# A minibinder against a bacterial flavodoxin-like protein

The target is a flavodoxin-like protein from bacteria. Its site is mostly helical, with a small nonpolar patch bordered by charged side chains.

Target sequence: MTMQTTIVYAHPYEGSLNHAILERLVATLEAKGHPVTVLDLYADQFNPVLSAADLAVYGEGKTTDSQVERYVQILDQTEQIIFIYPIWWYDMPAIMRGFLDKVLLPKSAFETENQRLLASRQVRKTYIFTTSAASTEDLEQVFGDPIRGTTMAGTFKDVGFLNPIWYNLGGIGHISQEEIDVYLATLSSRV

Starting minibinder, 89 residues: MDEEFIKEMEEIFSKYPVADKMKTLLKLMKYLARDQGKSLSEVVDDDEDVEFLLRQMKDPESATEEDFKRAFEIFKKNIKNFKKKKNQQ

In silico complex, binder last:
Amino acid sequence: MTMQTTIVYAHPYEGSLNHAILERLVATLEAKGHPVTVLDLYADQFNPVLSAADLAVYGEGKTTDSQVERYVQILDQTEQIIFIYPIWWYDMPAIMRGFLDKVLLPKSAFETENQRLLASRQVRKTYIFTTSAASTEDLEQVFGDPIRGTTMAGTFKDVGFLNPIWYNLGGIGHISQEEIDVYLATLSSRV
Amino acid sequence: MDEEFIKEMEEIFSKYPVADKMKTLLKLMKYLARDQGKSLSEVVDDDEDVEFLLRQMKDPESATEEDFKRAFEIFKKNIKNFKKKKNQQ
Repeated sequence: MTMQTTIVYAHPYEGSLNHAILERLVATLEAKGHPVTVLDLYADQFNPVLSAADLAVYGEGKTTDSQVERYVQILDQTEQIIFIYPIWWYDMPAIMRGFLDKVLLPKSAFETENQRLLASRQVRKTYIFTTSAASTEDLEQVFGDPIRGTTMAGTFKDVGFLNPIWYNLGGIGHISQEEIDVYLATLSSRV
Repeated sequence: MDEEFIKEMEEIFSKYPVADKMKTLLKLMKYLARDQGKSLSEVVDDDEDVEFLLRQMKDPESATEEDFKRAFEIFKKNIKNFKKKKNQQ
């Protein structure tokens, strides 16, 4: 079954490993017949700052940022979502954090009922693809497993990014080109 | 498809000396198992195969082409166990 797929992508360099992951995932998804929309946050020059003006209208489910309006419309059509970003300082980069801060608006992303957040969307499949200098083992065992513990268990659950799976390529700067090639080859089997 | 993935892996590994590709294959198997929150013994069904892989991990520099072929056959035999099976919780 084909699914309208949105990829939220954050890396400033086309020569990056994150860009190689993006290219391979797009090729795989399109070969499987999925329509793919890429939200390239750096290329879009997305402004990550939730301004005072934005905050003033946030509770109404509104924004002053037309790029946020566009992203919300794309998310409303999304049946599966993929996040691609480098782990900087043990979590997501600022531009991706800003995507979550600004785009996950009341009404479109969630409602509040009986002191709980109820998701307004049901995105059927969710993937997070990251890279890191730290090993995946250390992120999980030493640094508190932040991708699973907060992003997946909190944010994604609250906004209906369902069935999330986190794939991380750790050890960047130390792993060989062979290891990178093998990892990229696995991507066709992960989505 | 598993078949297409296996062929791509064969092509990649054909480019490297046996010690290098053995290290890479062993790391890949551990990584894929760990992505699912599992140990190698939880994804490789045959205990003798697990013991073989663990021995190779102690000294992959000594691996022969026959050792690599055996390790790769173990990977192929258990390919469905190495694939994504469960949401990370």

Binder helices 1 and 2 meet the target around V182, with target E178 and E179 toward one end of the site and S189 and R190 toward the other. All structures and outcomes here are computed predictions, with no measured affinities behind them. Each variant is built on the best design so far, called the reference, and compared with it.

## The faces of helices 1 and 2

What do F5L and M9L do in helix 1, where binder F5 rests against target A185 and T186, and M9 against target V182?

Result: The variant ranks better and becomes the reference. Both leucines keep the same partners. Leucine may fit this patch more comfortably, though neither swap can be credited alone.

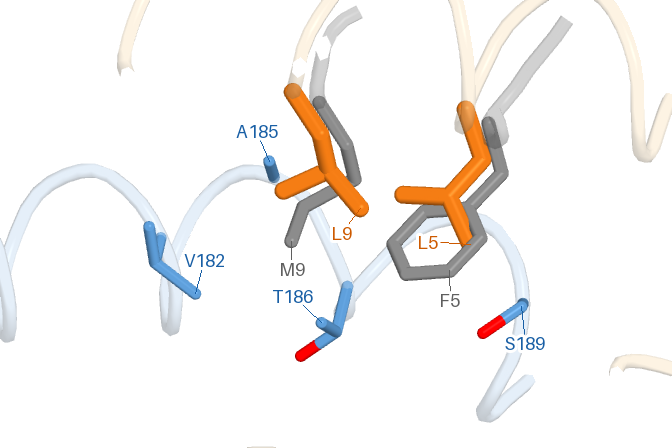
F5L and M9L beside target V182, A185 and T186, with old side chains gray, new ones orange and target residues blue. Only one of the repeated predictions is pictured each time, with dashes for its possible hydrogen bonds; some don't hold up in repeat predictions, and the text doesn't count them.

What about R34N with Q88W? Binder R34 forms a salt bridge with target E137, while Q88 hydrogen-bonds to target R148 and touches I165.

Result: This is a poorer predicted binder, with no reliable placement on the target. Losing either polar interaction could be responsible.

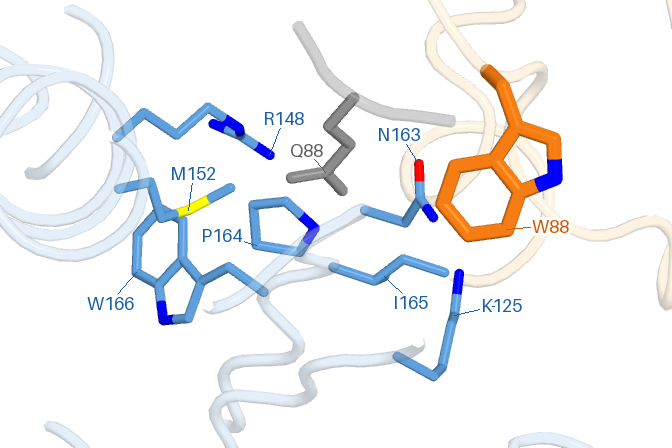
Q88W laid onto the earlier design's pose, near target R148 and I165.

How does T24K fare, given that binder T24 hydrogen-bonds to target E178 and nestles against E178, E179 and V182?

Result: It ranks far worse, and its pose is uncertain. Although the nearby glutamates might attract lysine, the space probably suits only a short side chain.

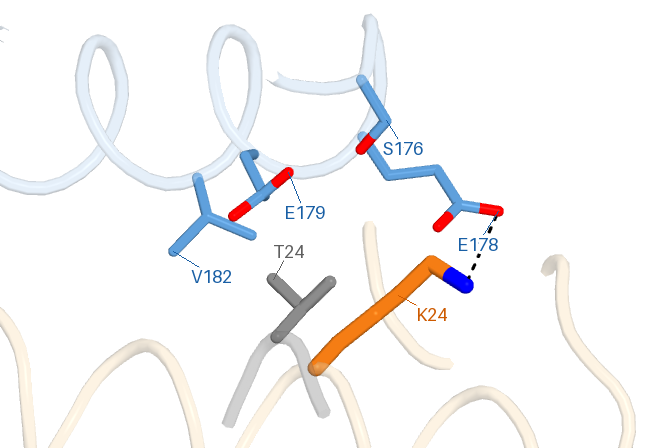
T24K among target E178, E179 and V182.

What follows from Y31M? Binder Y31 touches target Y183 and the N168 backbone in the starting design, but has no stable contact in the reference.

Result: The variant is a far better predicted binder and is carried forward. M31 lies against target Y183, suggesting that a flexible, nonpolar chain settles on this ring more easily than a rigid tyrosine.

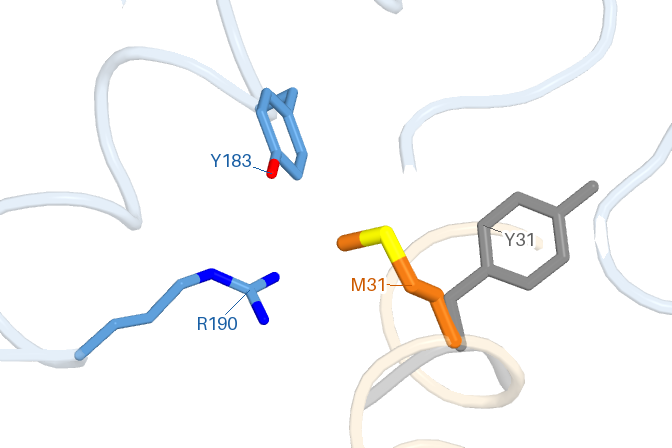
Y31M near target Y183 and R190.

## The rim and helix 4

What happens with D20S, K38E and K83L? Binder D20 grazes target E178, loop residue K38 has no regular partner, and K83 in helix 4 meets target S189.

Result: Together they rank better, and all three enter the reference. S20 hydrogen-bonds to target E178, L83 keeps the S189 contact, and E38 stays unengaged. Removing a negative charge beside a glutamate plausibly helps, but that swap is not tested alone.

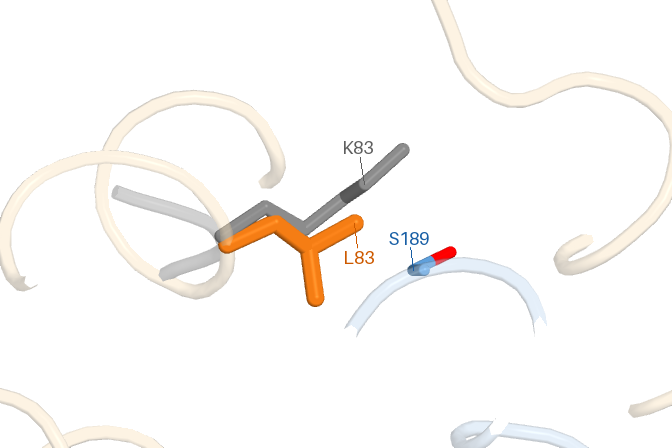
K83L beside target S189.

Does K85N matter, when binder K85 in helix 4 makes no lasting target contact?

Result: The swap is predicted to be neutral and is not kept. N85 gains a hydrogen bond to target Y167, which may merely replace bonds to water.

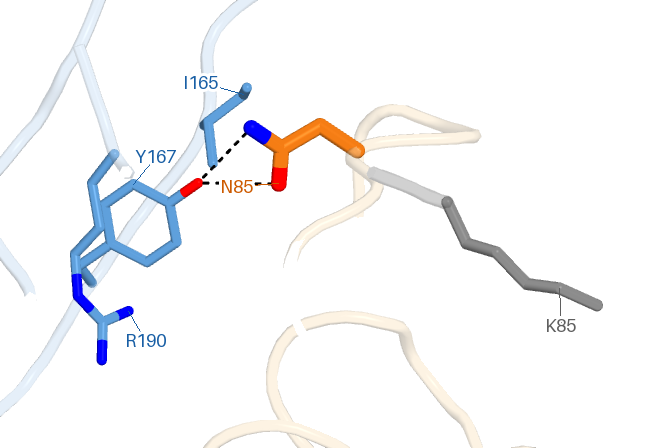
K85N near target I165, Y167 and R190.

How do K21R, L83S and K86W compare? Binder K21 and K86 only brush target E178 and I165, respectively, while L83 sits against target S189.

Result: The ranking is about the same, so the reference stands. R21 remains marginal and S83 loses its contact, but W86 reaches target S189 and R190, and binder M1 also meets S189. These changes may offset one another or simply matter little.

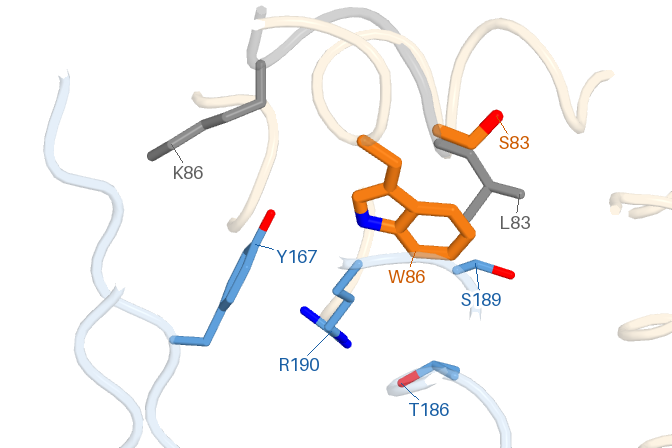
K86W and L83S near target S189 and R190, with the old binder laid onto the new pose.

What of Y16T, K21T and K86E? Binder loop residue Y16 leans on target E178, while K21 skims that glutamate and K86 skims target I165.

Result: The combination ranks worse. T16 touches and hydrogen-bonds to target E178, and binder F13 joins it there, but S20 loses its bond to E178. T21 stays marginal and E86 has no steady partner. The rearrangement may not repay the loss of the tyrosine ring.

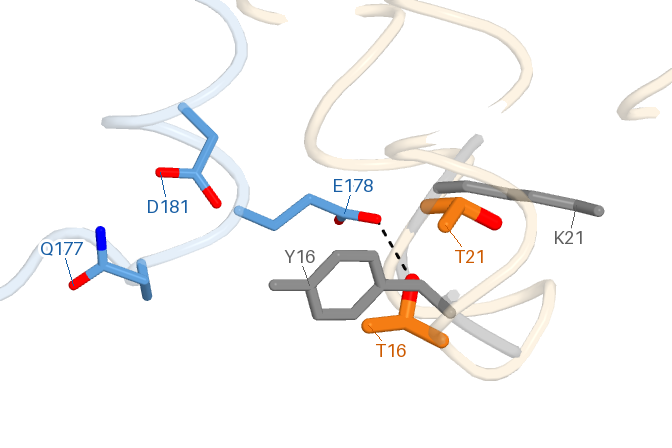
Y16T and K21T near target Q177, E178 and D181.

## The central patch and its flanks

What does L28V do in helix 2, where binder L28 presses against target V182?

Result: It is predicted to be deleterious. V28 still reaches V182, but binder L5 loses contact with target T186. The shorter, beta-branched valine may alter how the two helices sit on the patch.

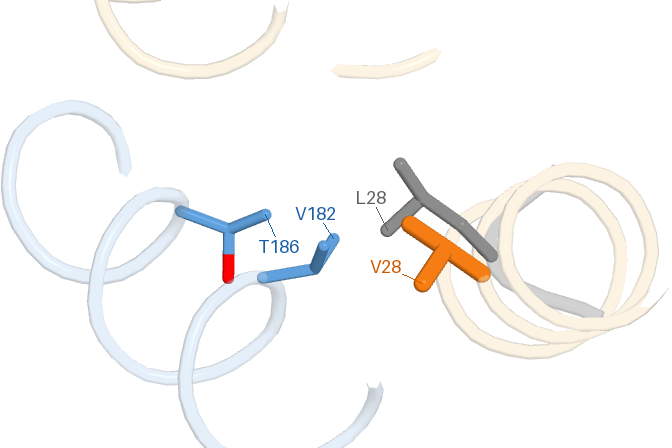
L28V beside target V182 and T186.

How do L5F and D35I fare? Binder L5 covers target A185 and T186, while D35 touches target Y167 and forms a salt bridge with R190.

Result: The pair ranks far worse. F5 keeps both partners and I35 still meets Y167, but the salt bridge is gone. That loss is a likely cause, though restoring phenylalanine may contribute.

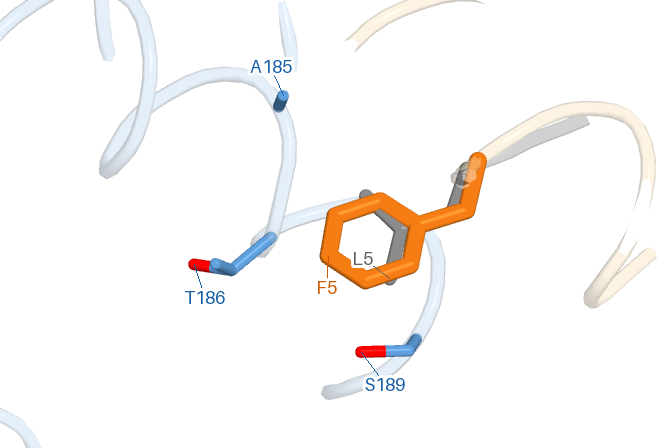
L5F near target A185, T186 and S189.

What comes of T24K, M31Q and N87Y? Binder T24 sits among target E178, E179 and V182, M31 lies on target Y183, and N87 just reaches target K125.

Result: This is a far poorer predicted binder, lacking a dependable pose. T24K behaves similarly alone and could account for the drop, so little can be said about the other swaps.

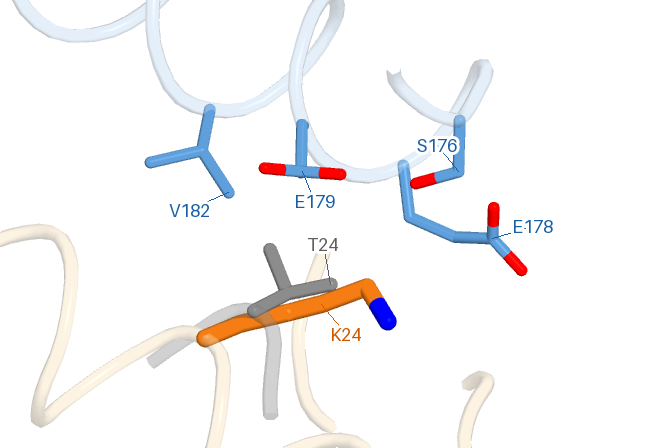
T24K beside target S176, E178, E179 and V182.

What is the effect of I12K, where binder I12 in helix 1 contacts target D181 and V182?

Result: The variant ranks worse. K12 keeps touching D181, without a salt bridge, and lets go of V182. Covering the valine appears more valuable than placing a positive charge near the aspartate.

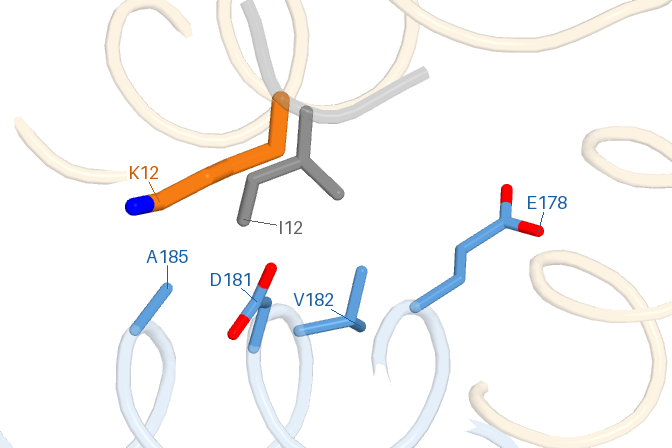
I12K near target D181 and V182.

And S20Y, K21Y and L32E in helix 2? Binder S20 hydrogen-bonds to target E178, while K21 and L32 lightly touch target E178 and R190, respectively.

Result: The set is predicted to be strongly deleterious, and no trustworthy pose emerges. The tyrosines may crowd the rim, or E32 may disturb the binder's own packing; the effects cannot be separated.

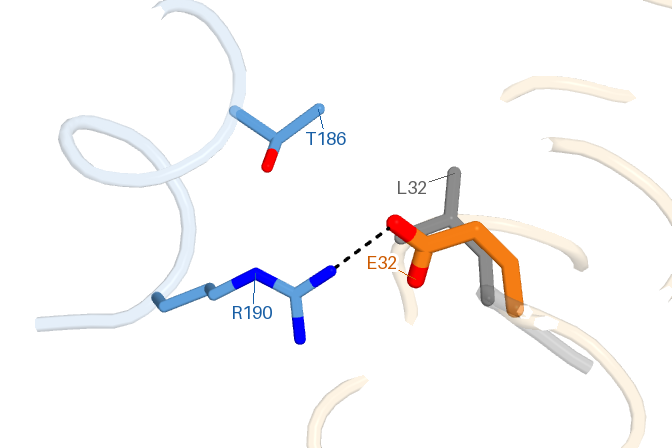
L32E near target T186 and R190.

## The outer surface and the edges of the site

What do E3K, M57K and K84L change, at binder positions in helices 1, 3 and 4 that have no persistent target contact?

Result: The ranking hardly moves, and the reference stays. The new side chains do not engage the target either, which probably explains the tolerance.

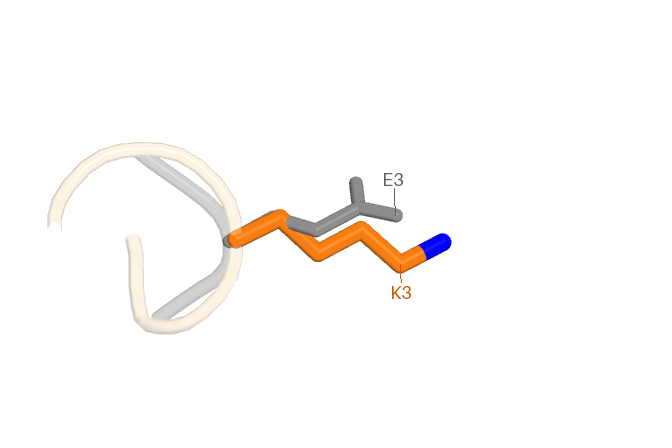
E3K, with no target residue close enough to be drawn.

How about L5Q, E8Q and Y16K? Binder L5 meets target A185 and T186, E8 touches A185 and pairs with target R24, and Y16 rests on target E178.

Result: This variant ranks far worse. Q5 trades its packing for hydrogen bonds to target S188 and S189, and Q8 keeps A185 but loses the salt bridge. K16 still touches E178, and binder K85 bonds to the backbone of target V191. The added hydrogen bonds apparently cannot replace the lost packing and charge pairing.

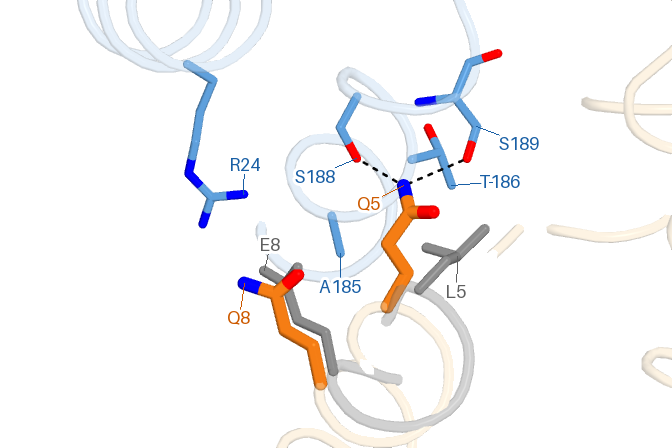
L5Q and E8Q near target R24, A185, S188 and S189.

Where do P60A, K85F and K86A lead? Binder P60, in a loop, and K85 lack regular target partners, and K86 grazes target I165.

Result: They are predicted to be neutral together and are not retained. F85 meets target S189 and R190, A86 meets S189, and A60 stays unengaged. Extra contacts from helix 4 again seem to add little.

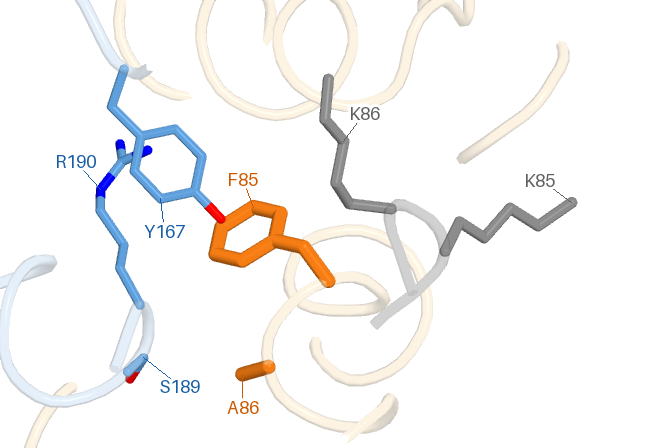
K85F and K86A near target S189 and R190, with the old binder laid onto the new pose.

What happens with Y16N and T24N? Both binder residues touch target E178, and T24 also hydrogen-bonds to it and contacts E179 and V182.

Result: The pair makes a poorer predicted binder. Both asparagines touch and hydrogen-bond to E178, and N24 keeps E179 but misses V182. Threonine's methyl group may matter here, as may the ring of Y16.

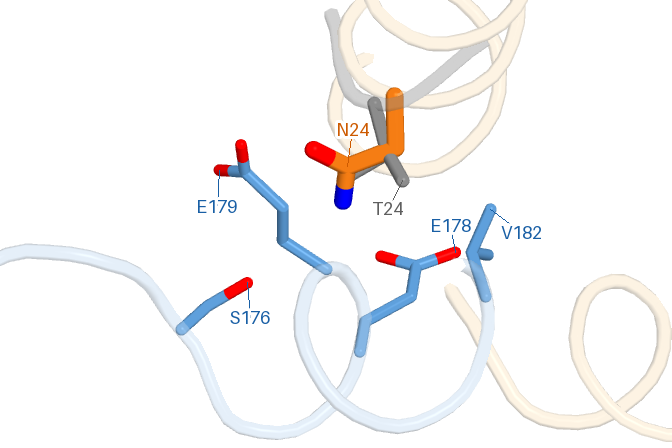
T24N among target E178, E179 and V182.

How do E8Y and M31Y compare? Binder E8 forms a salt bridge with target R24 and touches A185, while M31 rests on target Y183.

Result: They rank far worse. Y8 keeps A185 without the salt bridge, and Y31 finds no stable contact. This agrees with the earlier preference for methionine, although both losses may count.

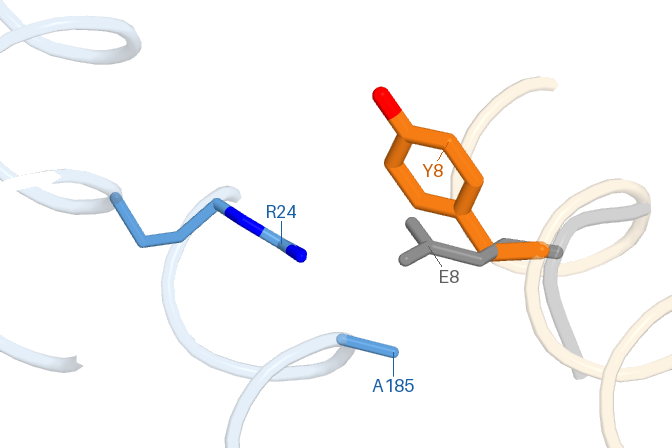
E8Y beside target R24 and A185.

## The whole interface

The best design carries F5L, M9L, D20S, Y31M, K38E and K83L. It ranks far better than the start, and its interface is predicted with confidence.

Final sequence: MDEELIKELEEIFSKYPVASKMKTLLKLMKMLARDQGESLSEVVDDDEDVEFLLRQMKDPESATEEDFKRAFEIFKKNIKNFLKKKNQQ

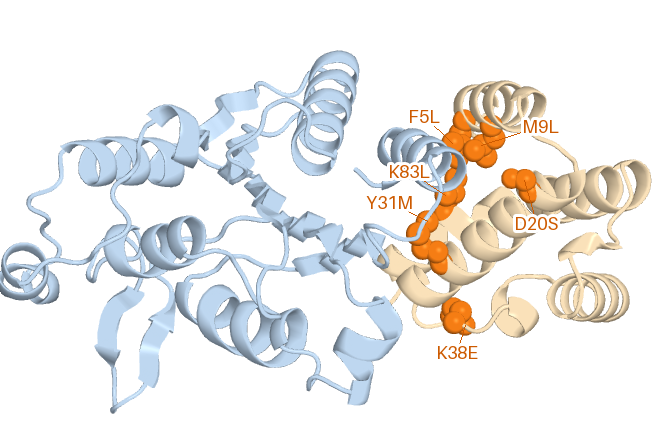
The final complex, target pale blue and binder pale orange, with side chains that differ from the start as orange spheres.

The predictions favor a nonpolar center: binder L9, I12, F13 and L28 around target V182, L5 over target A185 and T186, and a flexible M31 on target Y183. At the acidic edge, they favor small hydroxyl side chains, binder S20 and T24, bonding to target E178, with Y16 alongside. The favored design also keeps salt bridges from binder E8, K27, R34 and D35 to target R24, E179, E137 and R190, respectively, though none is tested alone.

Single swaps argue against lysine at binder positions 12 and 24, valine at 28 and tyrosine at 31. Combined swaps suggest avoiding broken salt bridges and polar replacements for nonpolar packing, while extra contacts from binder positions 85 and 86 bring no clear predicted gain.